Designing a helical minibinder for an Erythrobacter phasin domain protein

The chemical problem at this site is that greasy and charged side chains lie close together. The target, a phasin domain-containing protein from Erythrobacter, presents a mostly helical surface where leucine, methionine and alanine mingle with acids and arginines. A binder has to cover the nonpolar parts without stranding charges away from water. All structures and binding effects here are computed, and none has been checked by experiment.

Target sequence: MTVIQQRPGSLSPRPDRAPQSSLGQRWSALHGKVAQIAQMADLSPEPLDQINTRFNNALSRTGALFGNHAHPAVERGVEDMEILVDMGLTALNEVESRGQDPGAPAFALWREVFHAREAILSVMEPTVA

Starting binder, 89 residues: MSEEEEEEEEEEEKKAIAEVFFEVLPRLLRKAVRKVKEKGGKSPDPKEIVDRYANYMKKLAKAIEEINGNKELFEEFEKEMEEILKKLR

Computed backbone of the complex, before any changes:
């Protein structure tokens, strides 16, 4: 049995995960793309570990409370964010490819993503009335 | 150079950026409509899927208009989006 990894000077590359993802994995992948948007807008890097941990903790709490899969509004919200981010990045990449500065529209997209993210988290987290 | 020339160049750049978005988003919507029709209607209600897609395109376009200040291009974009959506109805 031959060793598949033959490239000198590199650690074993980690294979990308399967195309079918849990909601937590979708959230994490989504925020990798949000990081690109923030960079295009010249914003400070977001605390991705905290954002992902906050979501996963809330997802576990929601599952325990309902005894089943995640709340449908949360799953729909994640899907909506994926649509918004994919469309926005496609357009931002076109702006860059035409030699134009994507900073202002990237900030506009990031602001919409921020609002969508907080809306999802507000459904999952209890609020003090 | 004068502040008026800097404002004019900034306005031209904002217009160019808005034009890219308002060209790309309708193109993506037309592609989505074609993909739904190519699946032969075996999927769930294609109107709902395309309407959600269009709604988020409109939200993004509105955000661009608010920052770039190009209301005229935004209004033309809205008309084009409605024409594309009429093909599903």
């Amino acid at each position: 049995m031959t060793v598949i990894q033959q490239r000198p000077g590199s650690l074993s590359p980690r294979p990308d995960r399967a195309p079918q993802s849990s909601l937590g994995q979708r959230w994490s992948a989504l925020h990798g793309k949000v990081a690109q948007i923030a960079q295009m807008a010249d914003l400070s890097p977001e605390p991705l570990d905290q954002i992902n941990t906050r979501f996963n903790n809330a997802l576990s709490r929601t599952g325990a409370l309902f005894g089943n899969h995640a709340h449908p509004a949360v799953e729909r919200g994640v899907e909506d964010m994926e649509i918004l981010v994919d469309m926005g990045l496609t357009a931002l990449n076109e702006v860059e490819s035409r030699g134009q500065d994507p900073g202002a529209p990237a900030f506009a997209l990031w602001r919409e993503v921020f609002h969508a993210r907080e809306a999802i988290l507000s459904v999952m987290e209890p609020t003090v009335a | 150079m004068s502040e008026e020339e800097e404002e004019e160049e900034e306005e031209e750049e904002k217009k160019a950026i808005a034009e890219v978005f308002f060209e790309v988003l309708p193109r993506l919507l037309r592609k989505a409509v074609r993909k739904v029709k190519e699946k032969g209607g075996k999927s769930p209600d294609p109107k709902e899927i395309v309407d959600r897609y269009a709604n988020y395109m409109k939200k993004l376009a509105k955000a661009i208009e608010e920052i770039n200040g190009n209301k005229e291009l935004f209004e033309e974009f809205e008309k084009e989006m409605e024409e594309i959506l009429k093909k599903l109805r």

The binder meets the target with two helices. Each step mutates the baseline, meaning the best design so far, and is judged against it. Mutated residues are always the binder's.

Step 1 is Ile64Leu, in helix 2, where the isoleucine rests against target Pro105. The variant is a poorer predicted binder. Leucine keeps Pro105 and adds target Ala104, but binder Phe21 loses target Leu92. Moving the side chain's branch point may disturb the neighboring packing.

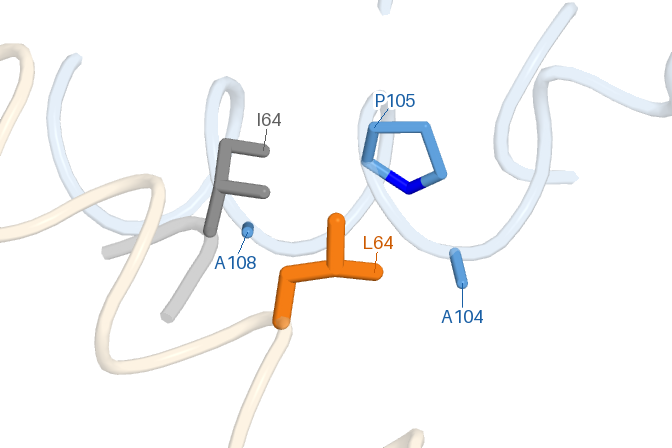
Ile64Leu near target Ala104, Pro105 and Ala108, with the old side chain gray, the new one orange and target residues blue. Dashes in these pictures mark polar contacts in a single prediction; the description keeps to bonds found in a majority of the models.

Step 2 combines Ala16Leu and Phe21Trp in helix 1 with Glu48Thr in helix 2. Ala16 and Glu48 only graze target Gln100 and Arg76, respectively, while Phe21 nestles among target Ala91, Leu92, Val95 and Pro105. Predicted binding is greatly reduced, and no reliable complex emerges. Tryptophan may be too large for that patch, though the blame cannot be assigned to one mutation.

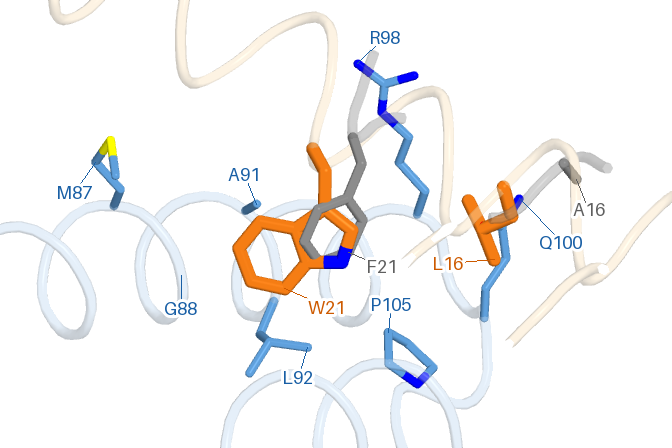
Phe21Trp and Ala16Leu, with target Ala91, Leu92, Gln100 and Pro105.

Step 3 brings Val20Ile in helix 1, plus Tyr56Leu and Lys59Arg in helix 2. Val20 touches target Glu94, Val95 and Arg98, Tyr56 lies against and hydrogen-bonds to target Asp80, and Lys59 has no lasting partner. This is a better predicted binder, and all three mutations enter the baseline. Ile20 keeps the same neighbors, Leu56 trades the hydrogen bond for contact with target Ile83 alongside Asp80, and Arg59 just reaches target Glu112. Improved nonpolar packing is plausible, but the individual contributions are unknown.

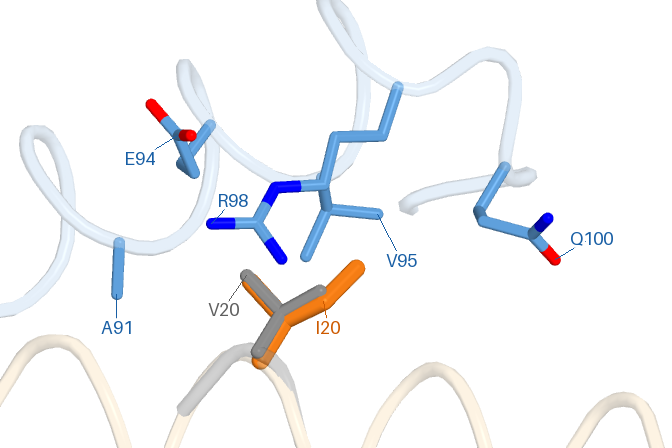
Val20Ile beside target Glu94, Val95 and Arg98.

Step 4 tries Ala63Asn in helix 2, where the methyl group sits against target Glu112. The mutation is predicted to be damaging. Asparagine gains a hydrogen bond to Glu112, but binder Leu25 loses target Met87. The larger side chain may nudge the helices out of their seating.

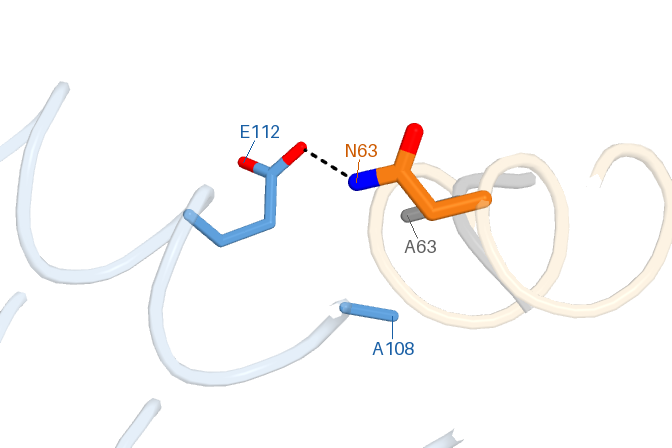
Ala63Asn with target Ala108 and Glu112.

Step 5, Phe21Lys, replaces the helix 1 ring that covers target Ala91, Leu92, Val95 and Pro105. The result is a much poorer predicted binder. It docks differently, and the lysine finds no stable partner. Burying a charge in this nonpolar patch is probably too costly.

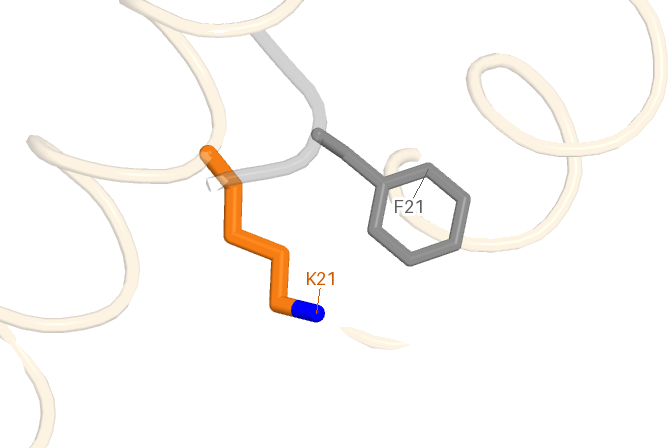
The old and new side chains of Phe21Lys.

Step 6 makes Ala63Ser, again at the alanine next to target Glu112. Predicted binding is improved, and Ser63 joins the baseline. Serine retains Glu112 and hydrogen-bonds to target Arg111. Binder Leu60, Ile64 and Ile67 also pick up target Leu84, Ala108 and Phe107, respectively. Since asparagine forms a hydrogen bond too, the likely difference is that serine supplies one while staying small enough for helix 2 to settle closely.

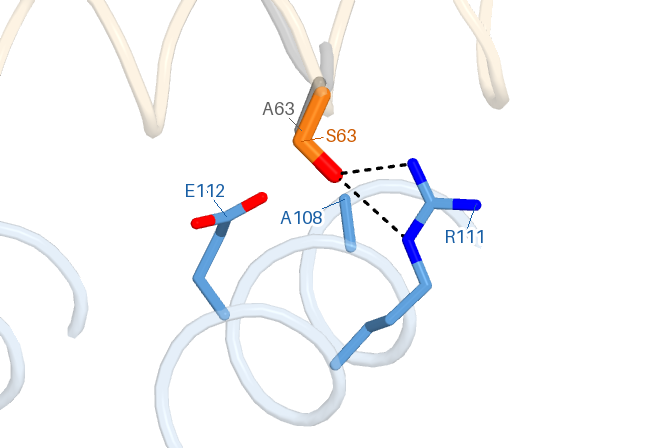
Ala63Ser with target Ala108, Arg111 and Glu112.

Step 7 changes helix 2 with Ile49Lys, Tyr53Met and Asn68Leu. Ile49 has no regular target contact, Tyr53 leans on target Ile83 and Met87, and Asn68 brushes target Ala104 and Pro105. The combination is predicted to be severely damaging. The binder adopts another orientation, with Lys49 at target Ala91 and Glu94, Met53 at Met87 and Gly88, and Leu68 at Val123. These contacts, including a salt bridge to Glu94, apparently cannot replace the original fit, and no single cause is isolated.

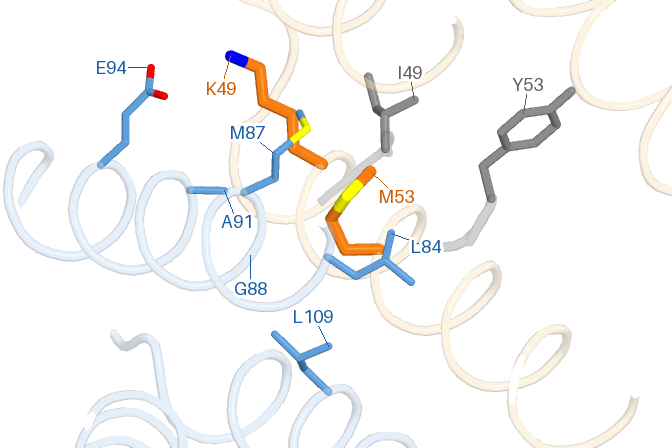
Tyr53Met and Ile49Lys, with target Met87, Gly88, Ala91 and Glu94.

Step 8 is Ile67Asp, at a helix 2 residue touching target Ala104, Phe107, Ala108 and Arg111. Predicted binding is reduced. Aspartate forms a salt bridge with Arg111 but gives up the nonpolar contacts, and binder Ile17, Leu60 and Ile64 lose partners too. An exposed ion pair seems to be worth less here than the packing it displaces.

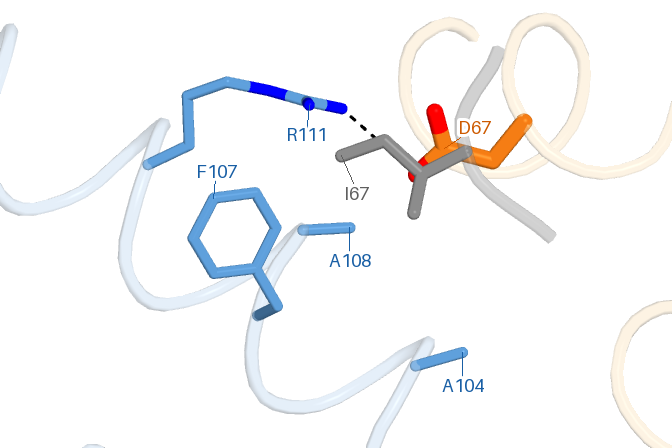
Ile67Asp with target Ala104, Phe107, Ala108 and Arg111.

In step 9, Leu25Asn alters a helix 1 residue that lies against target Met87. This gives a far poorer predicted binder, with no dependable docking arrangement. A polar amide is probably a bad neighbor for methionine, and it may also weaken the binder's own helix.

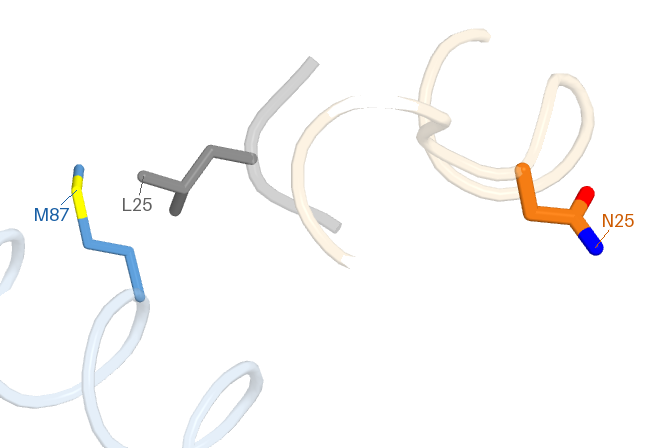
Leu25Asn beside target Met87.

Step 10 tests Ala16Thr in helix 1, where alanine makes only glancing contact with target Gln100. Predicted binding is sharply reduced. Threonine has no consistent partner, and binder Ile17, Leu60 and Ile64 lose target Gln100, Leu84 and Ala108, respectively. The contacts hardly explain so large an effect, although threonine's lower helix propensity could contribute.

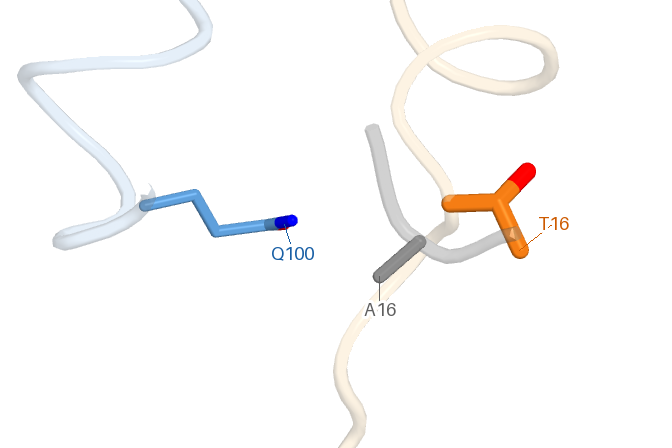
Ala16Thr near target Gln100.

Step 11, Leu28Phe, enlarges a helix 1 side chain that meets target Met87 and Thr90. It is predicted to be damaging. The ring keeps both and adds target Asp86, while binder Arg52 gains a hydrogen bond to the backbone of target Arg76. However, binder Leu60 loses Met87 and Ile64 loses Ala108, suggesting that the extra bulk shifts helix 2.

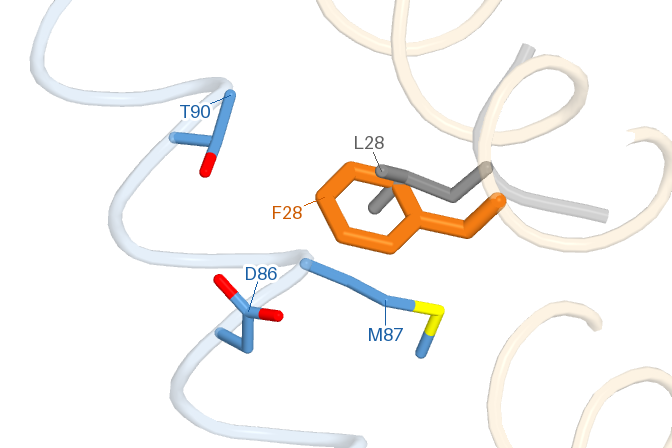
Leu28Phe with target Asp86, Met87 and Thr90.

Step 12 reverses a charge in helix 2 with Glu66Arg, where the glutamate forms a salt bridge with target Arg111. The variant is a poorer predicted binder. Arg66 has no persistent contact, and binder Leu60, Ile64 and Ile67 lose the partners gained with Ser63. Replacing attraction with repulsion probably loosens this stretch.

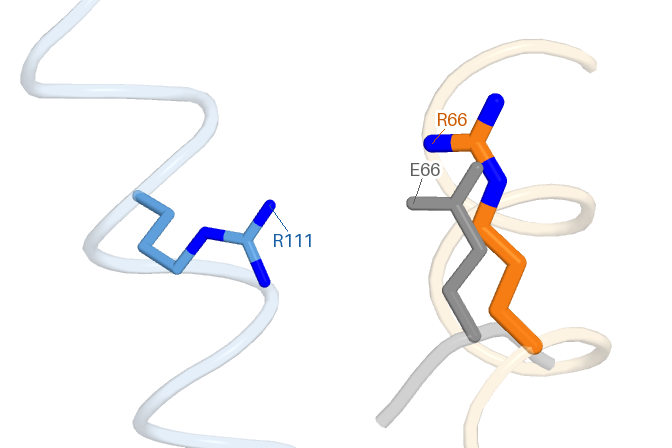
Glu66Arg near target Arg111.

Step 13 groups Glu13Tyr and Ile20Phe in helix 1 with Arg52Lys in helix 2. Glu13 skims target Gln100, Ile20 touches target Glu94, Val95 and Arg98, and Arg52 forms salt bridges with target Glu79 and Asp80. Predicted binding is heavily reduced. The binder sits differently, and none of the new residues holds a contact. Crowding at position 20 or weaker pairing at 52 could each be responsible.

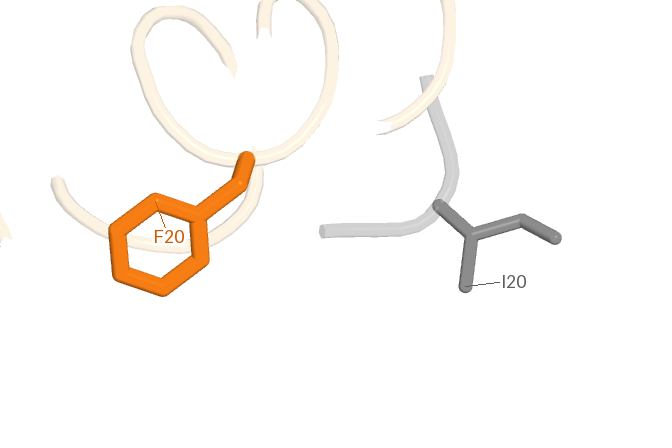
The old and new side chains of Ile20Phe.

Step 14 applies Phe21Leu and Leu25Phe in helix 1 and Leu60Ala in helix 2. Phe21 covers the patch around target Leu92, Leu25 touches target Met87, and Leu60 spans target Leu84, Met87 and Leu109. Together they are predicted to be highly damaging, leaving no trustworthy model of the complex. All remain nonpolar, which suggests that shape matters as well, though their effects cannot be separated.

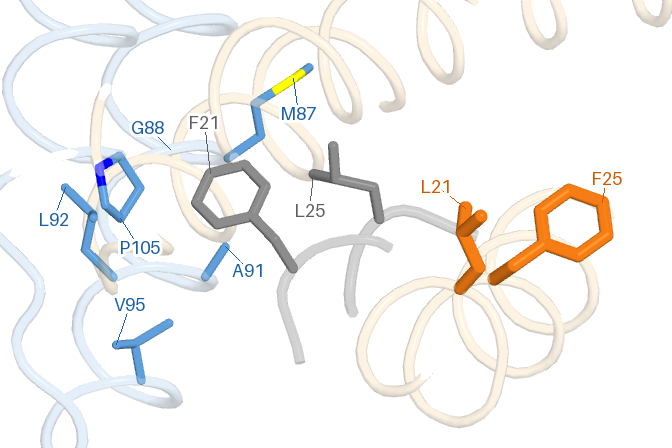
Phe21Leu and Leu25Phe, with target Met87, Ala91, Leu92, Val95 and Pro105.

Step 15 joins Val24Ser and Leu28Asn in helix 1 to Met57Leu in helix 2. Val24 contacts target Thr90, Ala91 and Glu94, Leu28 contacts Met87 and Thr90, and Met57 also meets Met87. The outcome is a much poorer predicted binder. The binder slides, Ser24 and Asn28 disengage, and Leu57 moves to target Leu84, Glu112 and Val113. Binder Leu25 and Leu60 lose Met87, and Ser63 loses its packing against Glu112. The combined changes probably dismantle the nonpolar cluster around Met87.

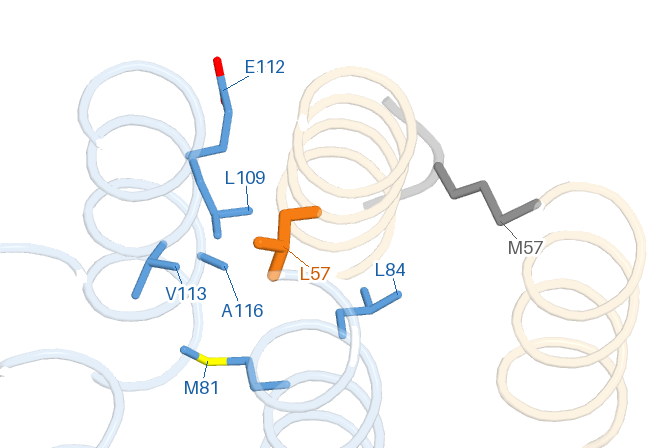
Met57Leu with target Leu84, Glu112 and Val113.

Step 16 is Leu56Ala, shortening the helix 2 side chain that lies against target Asp80 and Ile83. Predicted binding is greatly reduced. Alanine touches target Leu84 instead, while binder Leu60 loses Leu84 and Ile67 loses target Ala104 and Phe107. A new hydrogen bond from binder Arg52 to the backbone of target Arg76 does not compensate. Tyrosine and leucine both supply bulk here, which may be needed to seat helix 2.

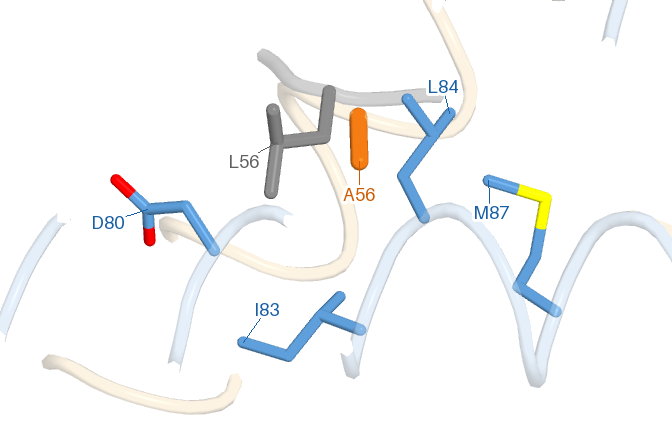
Leu56Ala with target Asp80, Ile83, Leu84 and Met87.

The best design carries Val20Ile, Tyr56Leu, Lys59Arg and Ala63Ser. It is a far better predicted binder than the start, and its interface is modeled with confidence.

Final sequence: MSEEEEEEEEEEEKKAIAEIFFEVLPRLLRKAVRKVKEKGGKSPDPKEIVDRYANLMKRLAKSIEEINGNKELFEEFEKEMEEILKKLR

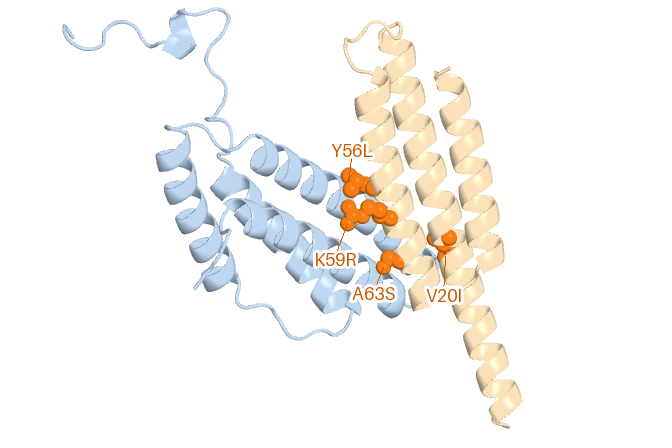
The final complex, with the target pale blue, the binder pale orange and side chains that differ from the start as orange spheres.

For this target, the predictions favor a closely fitted nonpolar center. On binder helix 1, Ile17, Ile20 and Phe21 gather around target Val95, while Val24, Leu25 and Leu28 cover the stretch from target Met87 to Glu94. On helix 2, Tyr53, Leu56, Met57 and Leu60 cover target Ile83, Leu84 and Met87, and Ile64 and Ile67 meet the patch around target Ala108. Binder position 63 does best with a small hydrogen-bonding serine, and 16 with alanine.

Around that center, the models favor complementary charges: binder Glu23 with target Arg98, Arg52 with Glu79 and Asp80, Arg59 with Glu112, and Glu66 with Arg111. They argue against polar or charged residues at binder positions 21, 25 and 67, extra bulk at 28, a very short side chain at 56 and a positive charge at 66. A new hydrogen bond or salt bridge is not expected to help when it costs the surrounding packing.